# Fitting a helical minibinder to a nucleotidyltransferase domain

A surface that mixes exposed hydrophobic side chains with charged ones poses a chemical problem: a binder must cover the greasy parts without burying charges that lack a partner. Here that surface belonged to a polymerase beta nucleotidyltransferase domain-containing protein from Cyanobacteriota, and the binder was a helical miniprotein of 75 residues.

Target sequence: MAKTALDLSPDEWKQYRLPERPITPEIEARWYRAWQLIPELVRRLREDFGAQQIKVFGSAINAAYFSAESDIDLAVWGIPSARYFAAALAVDEFNPEFKVDLIDPTRCHIKLRERINNEGIDV

Starting design: MTEEHKQYIAETMQGLADELRGSTDPEDQNSRAVLESVVEAILAGDLELAERFIKQARSKRLARMMRRFIRLILR

Modelled complex:
């Protein structure tokens, strides 16, 4: 069973995913709040929609890429097509601070799929 | 927009519309009507028409999410 980013302690996460120097305190704090929300989104997707595999990609993968306008980008496998838009709405309405984008990597453009597979963080 | 993109967008949005079938809530009735109209426009490949239907949604969240979903699939 592979360890996911959600199994990391705060100290392990700090060593593994933090930038070498902070960007701004406000954006760094926002990045941490995004990662506090992500486990709740993952639980909803797995329990209510049958998600089989989930990766975080995009700017949330590294605090140095994050901004005040950054979305949370999730690639999700295993949700039936007929339920995917409902799932997208459910995760987006979860917390008004963050817009959440849900991508079906089996249906997106090949370049985006490659980025998700190469850079995405399992959660 | 490829035929596969049209079919996928239509399937996902029709899926939600089907979940709203039978609701007596006026906002759900509006949402269902908008979703089904957007599905027809997407299957016809007409993004301008889809946007005109999206503007009829009473739910701002639904409208925003339809636009973002379409944009993300077409990237």

All structures and outcomes were computed, and none was measured in an assay. Each variant was made from the working design, the best so far, and ranked against it. Residues belong to the binder unless marked as the target's.

## Helices 1 and 4 and their partners

Given E to W at position 4 and M to W at position 65, the model expected greatly diminished binding. E4 had only grazed target R107, while M65 in helix 4 had lain against target F85, A88, L89 and D92. The variant could not be placed reliably. An indole may have been too bulky at 65, although the two substitutions were not separated.

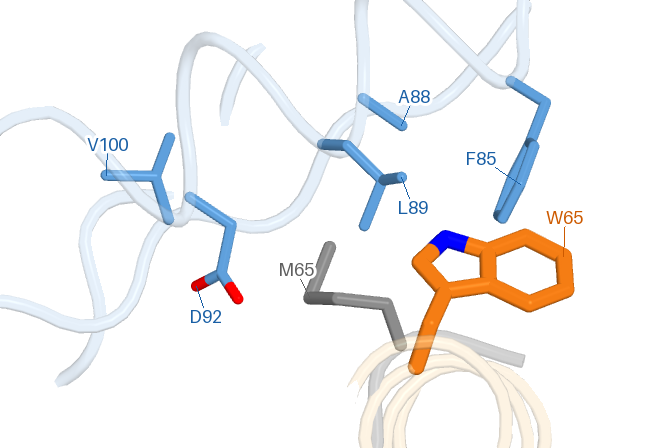
M to W at position 65, with the old side chain gray, the new one orange, and target F85, A88, L89 and D92 blue. These views use one predicted model apiece and draw its polar contacts as dashes; the discussion ignores those that don't recur across predictions.

Weaker binding was computed for R to H at position 64 with L to K at position 72. H64 gave up the arginine's salt bridge to target D92. K72 kept the leucine's packing against target D101 and I103 and added a salt bridge to that aspartate. Farther away, Y8 lost its contacts with target S81 and D104. The new charge pair apparently could not offset the losses.

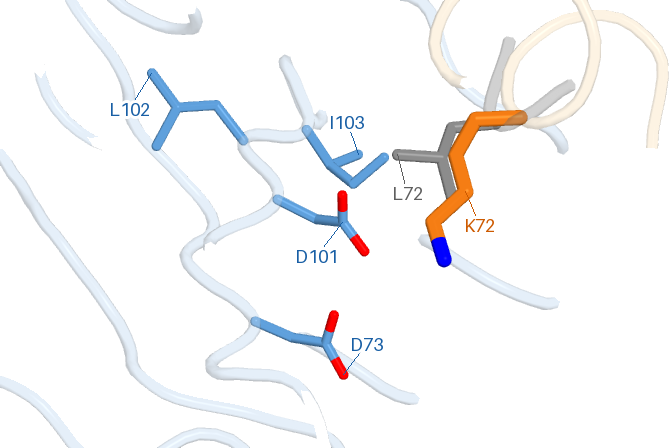
L to K at position 72, beside target D73, D101, L102 and I103.

For binding to the target, Y to T at position 8 was predicted to be detrimental. This helix 1 tyrosine had rested against target S81 and R107 and hydrogen-bonded to target D104, whereas threonine reached only the arginine. T12 also shifted from target S81 to target Y84 and F85. A short side chain probably could not cover the surface that the ring had spanned.

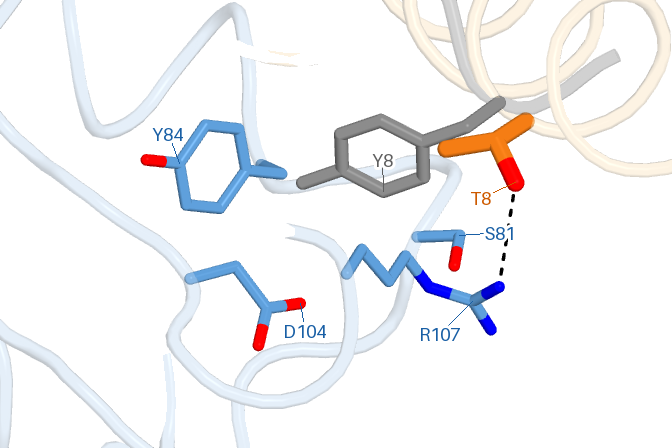
Y to T at position 8, beside target S81, Y84, D104 and R107.

Per the model, binding after R to P at position 68 moved sharply downward. R68 had formed salt bridges with target D71, D92 and D101 and leaned on target K99. With proline, no dependable complex emerged. Proline lacks the backbone NH that a helix needs, so distortion of helix 4 was a likely cause.

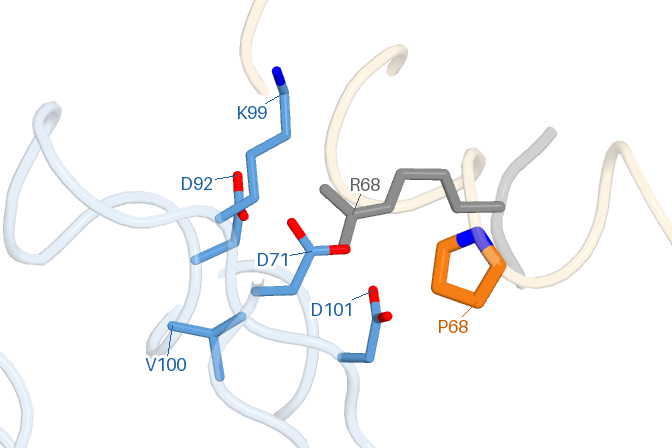
R to P at position 68, laid onto the earlier design's pose near target D71, D92, K99 and D101.

Following E to Q at position 11 and E to Y at position 19, predicted binding was reduced. Q11 still touched target S81, but Y19 found no lasting partner where E19 had paired with target R83. Y8 and T12 both slipped off target S81. The lost salt bridge was a plausible, unisolated cause. The starting sequence remained the working design.

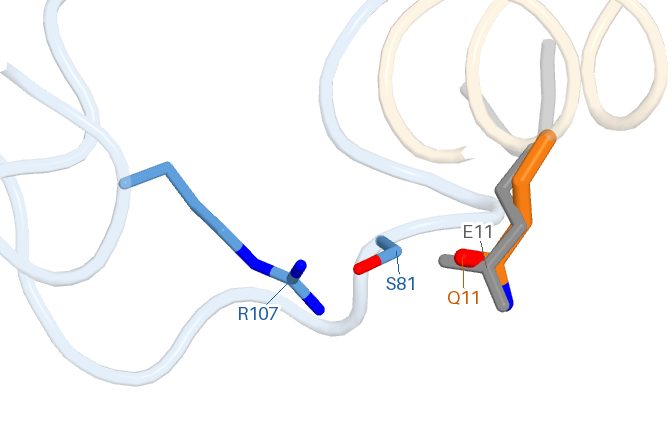
E to Q at position 11, beside target S81 and R107.

## The face of helix 1 and the end of helix 4

Given T to A at position 12, the model expected greatly improved binding. Threonine had pressed against target S81, whereas alanine only brushed target S81, A82 and F85. The gains appeared around it: E11 reached target A82, and both M13 and the helix 2 residue L35 reached target F85. Removing a branched side chain seemed to let the binder settle closer. This variant became the working design.

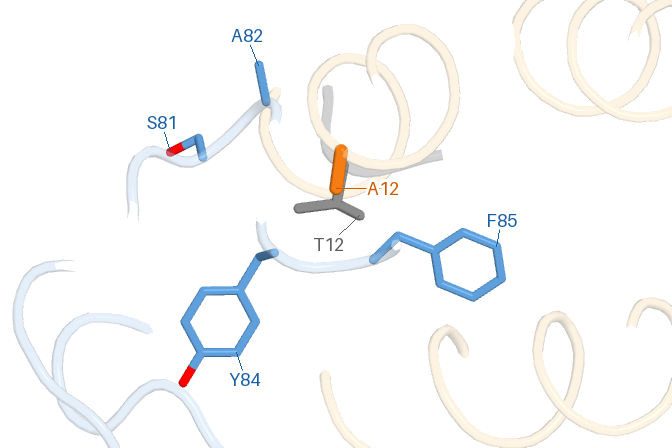
T to A at position 12, beside target S81, A82, Y84 and F85.

Essentially unaltered binding was computed for I to L at position 73. Neither isomer made a persistent contact with the target, consistent with a mild exchange outside the interface. The working design kept I73.

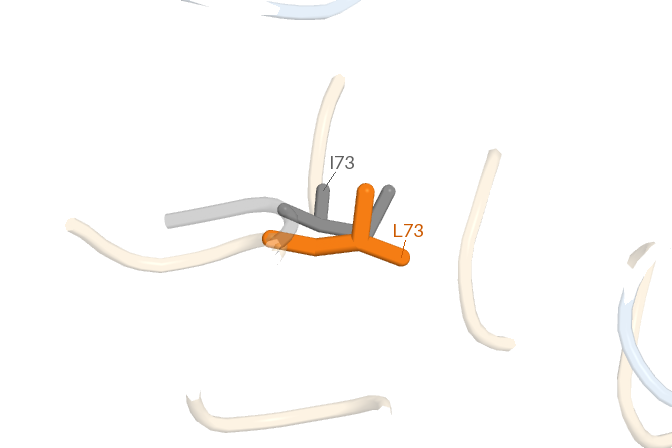
I to L at position 73, with no target residue close enough to be drawn.

For binding, H to F at position 5 with E to I at position 11 was modelled as detrimental. F5 reached target R107, which histidine had not, and I11 kept the glutamate's packing on target S81 and A82. On helix 4, F69 gained target A88, but R61 lost its hydrogen bond to the backbone of target L89, and L72 left target D101. The added hydrophobic bulk may have disturbed the seating of that other helix.

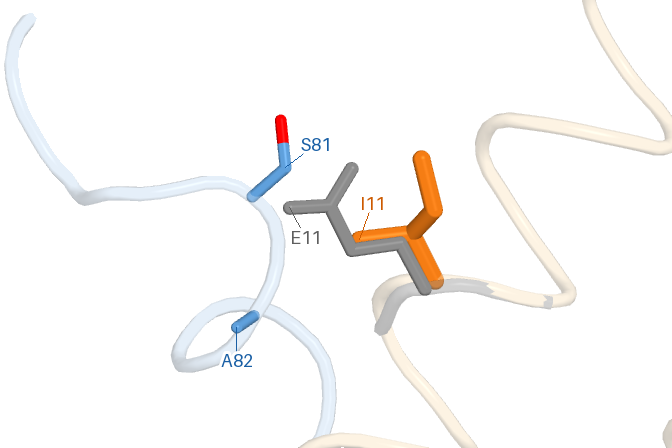
E to I at position 11, beside target S81 and A82.

Per the model, binding after L to Q at position 16 moved neither up nor down appreciably. Glutamine preserved the leucine's contacts with target F85 and L89 and also touched target A86. Its methylene groups probably supplied enough nonpolar surface to stand in. The substitution was not carried forward.

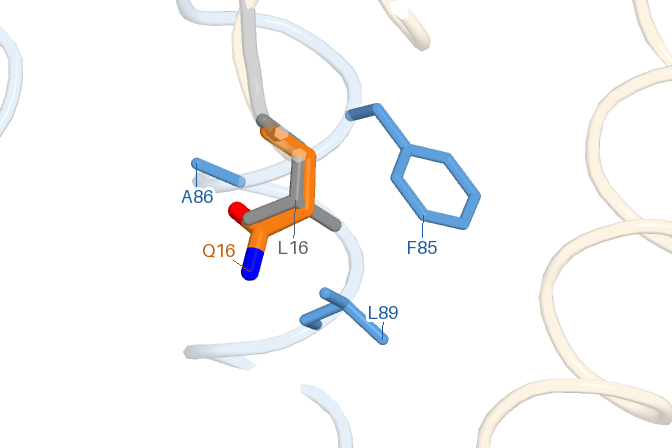
L to Q at position 16, beside target F85, A86 and L89.

Following G to N at position 15, predicted binding was severely reduced. Glycine had scarcely met target A82, and asparagine packed against it. Although E4 gained a salt bridge to target R107, E11 lost target S81, E19 lost its pairing with target R83, and L35 lost target F85. The new side chain likely acted as a wedge between closely spaced helices. G15 stayed.

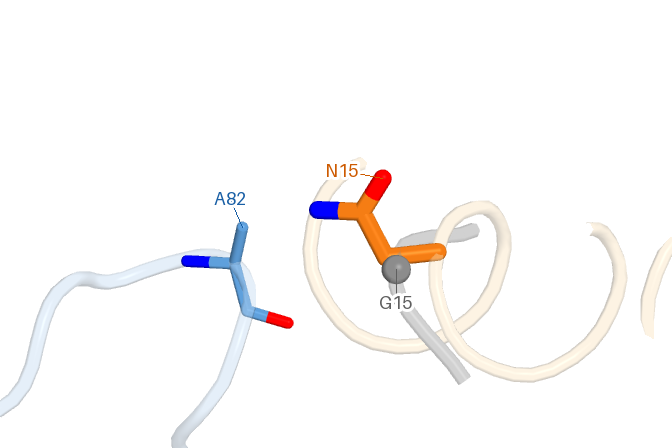
G to N at position 15, opposite target A82.

## Around position 8 and the target's acidic patch

Given Y to F at position 8 and G to T at position 22, the model expected improved binding. F8 gave up the hydrogen bond to target D104, kept target S81 and R107, and added target Y84. A12 now packed against target F85, while R64 lost its salt bridge to target D92. Loop position 22 had no stable contact before or after. Better seating of the ring was the likelier explanation, though a loop effect remained possible. Both substitutions entered the working design.

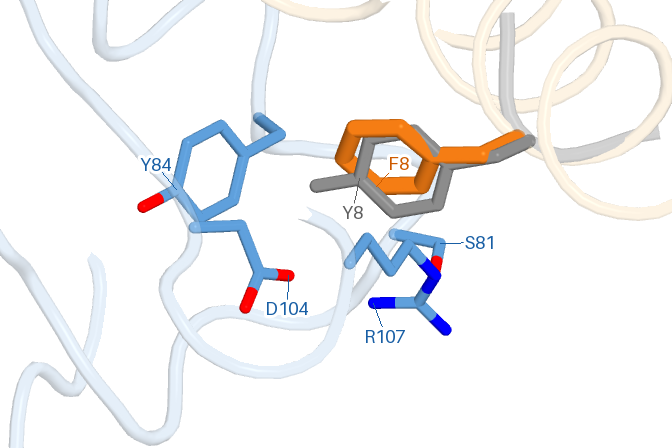
Y to F at position 8, beside target S81, Y84, D104 and R107.

About the same binding was computed for R to H at position 68. A hydrogen bond to target D101 replaced the arginine's salt bridge to target D92 and its packing on target K99. R64 resumed pairing with target D92, perhaps compensating. This tolerance suggested that proline had harmed the backbone more than the charge balance. The working design kept R68.

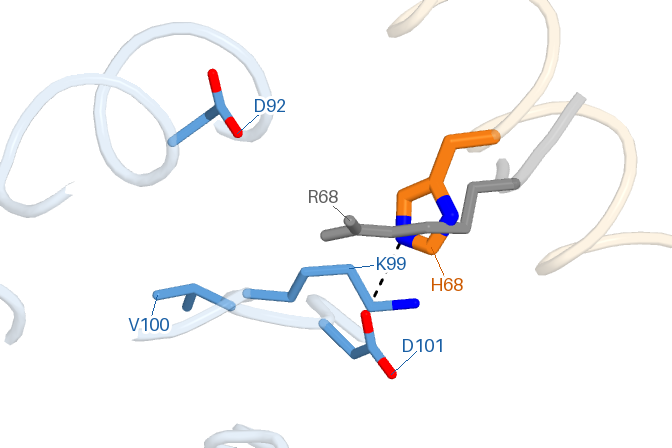
R to H at position 68, beside target D92, K99, V100 and D101.

For binding, F to K at position 8 with A to I at position 12 was predicted to be strongly detrimental. F8 had covered target S81, Y84 and R107, and A12 had fitted against target F85, but the variant had no trustworthy bound arrangement. Lysine may have been repelled by the target arginine, and isoleucine may have crowded a tight gap. Either could have been responsible.

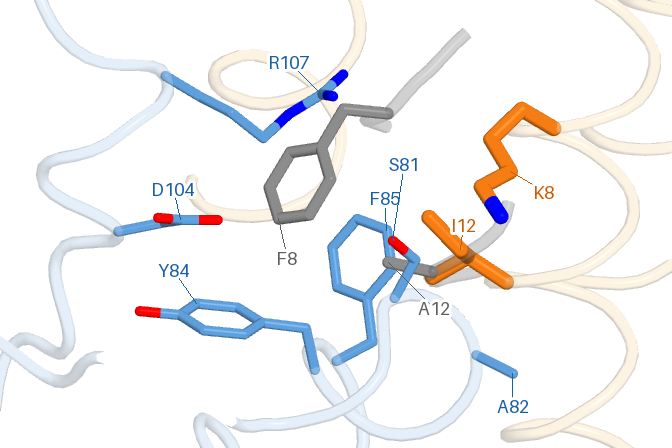
F to K at position 8 and A to I at position 12, near target S81, Y84, F85 and R107.

Per the model, binding after F to Y at position 8 and R to F at position 75 moved downward. Tyrosine regained the hydrogen bond to target D104 but left target Y84, and A12 lost its packing on target F85 amid other shifts. Terminal R75 had skimmed target H109 and L112, and F75 skimmed only the histidine. The result again pointed toward phenylalanine at 8, though again with a second substitution present.

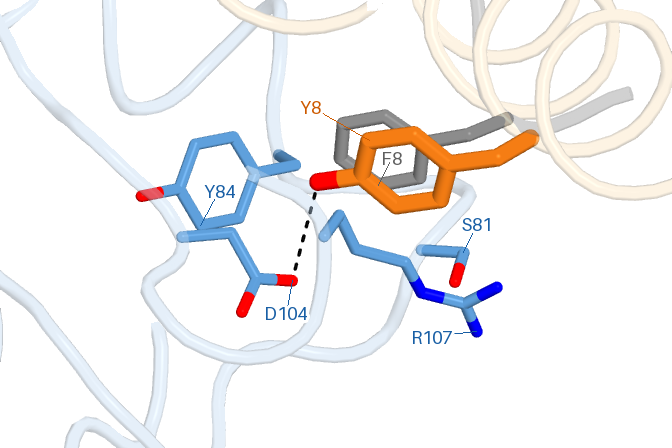
F to Y at position 8, beside target S81, Y84, D104 and R107.

## Around target F85

Following M to F at position 13 and I to V at position 73, predicted binding was enhanced. Phenylalanine, like methionine, lay against target F85, and E11 gained a hydrogen bond to target S81. Position 73 still made no regular contact. Packing of ring against ring plausibly helped, but a contribution from valine could not be excluded. Both substitutions were carried forward.

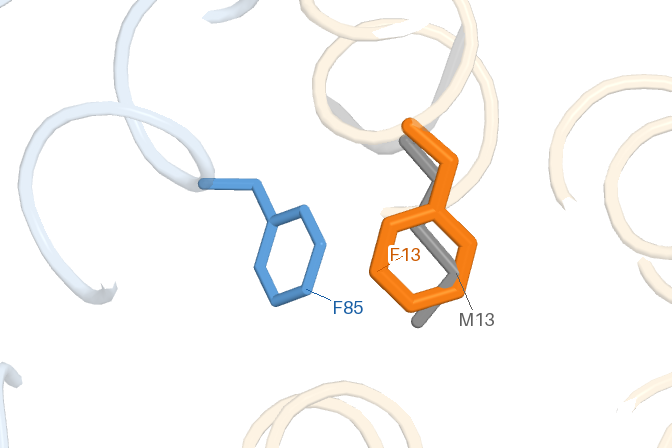
M to F at position 13, beside target F85.

Given T to D at position 24 and M to N at position 65, the model expected roughly unaltered binding. Neither residue at loop position 24 engaged the target. N65 lost target A88, kept target F85, L89 and D92, and hydrogen-bonded to that aspartate. R61 gained a salt bridge to target E93, while R75 approached the like charge of target R115. Gains and losses seemed to cancel, and the working design stood.

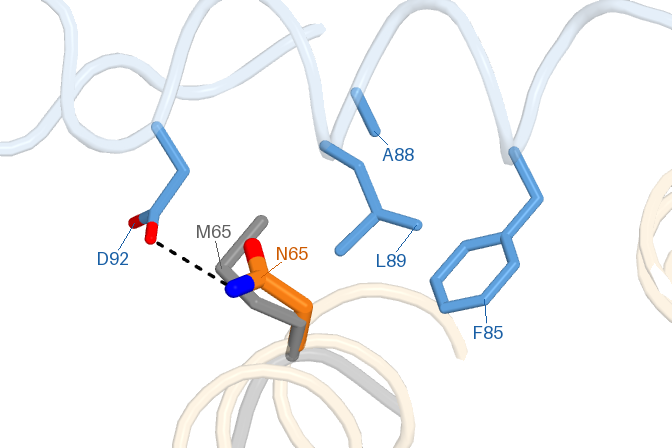
M to N at position 65, beside target F85, A88, L89 and D92.

Little change in binding was computed for F to W at position 13 with M to V at position 65. W13 still met target F85, and V65 retained the methionine's partners, target F85, A88, L89 and D92. E11 lost its hydrogen bond to target S81, while gains included L62 against target L89. The hydrophobic cluster appeared able to absorb this exchange of sizes. Neither substitution was kept.

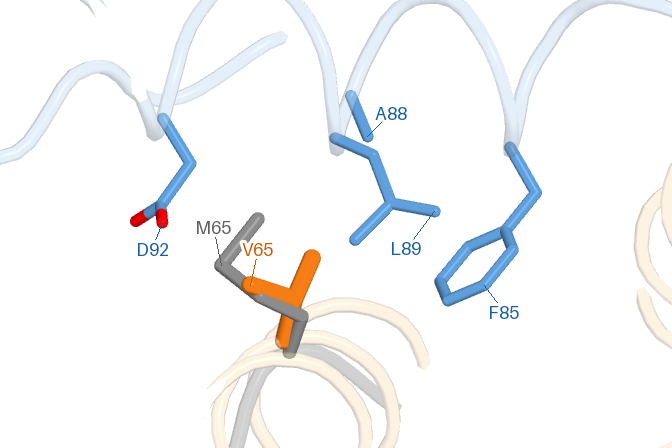
M to V at position 65, beside target F85, A88, L89 and D92.

## The interface as a whole

The best design overall carried F8, A12, F13, T22 and V73. Its predicted binding ranked far above that of the start, and its interface was modelled with confidence.

Final design: MTEEHKQFIAEAFQGLADELRTSTDPEDQNSRAVLESVVEAILAGDLELAERFIKQARSKRLARMMRRFIRLVLR

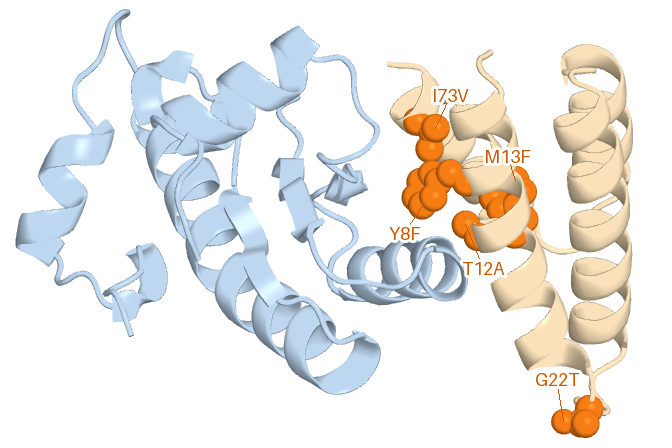
The final complex, with the target pale blue, the binder pale orange, and side chains that differ from the start as orange spheres.

The predictions favored a hydrophobic enclosure for target F85, built from F13, L16, L35, L62, M65, M66 and F69. Along helix 1 they favored an aromatic ring at 8, probably phenylalanine, likely another at 13, and very small residues at 12 and 15. Glutamine was tolerated at 16, as were asparagine and valine at 65 in paired substitutions.

Around that center, the favored design matched the target's charges. E4 and E19 faced target R107 and R83, while R61 and R68 met the acidic patch at target D92 and D101, with histidine acceptable at 68. L72 covered target D101 and I103. The predictions argued against larger side chains at 12 and 15, loss of the ring at 8, and proline within helix 4. Less certainly, they disfavored tryptophan at 65 and removal of the acid at 19. An added contact was worth little in these models when it unseated the rest of the interface.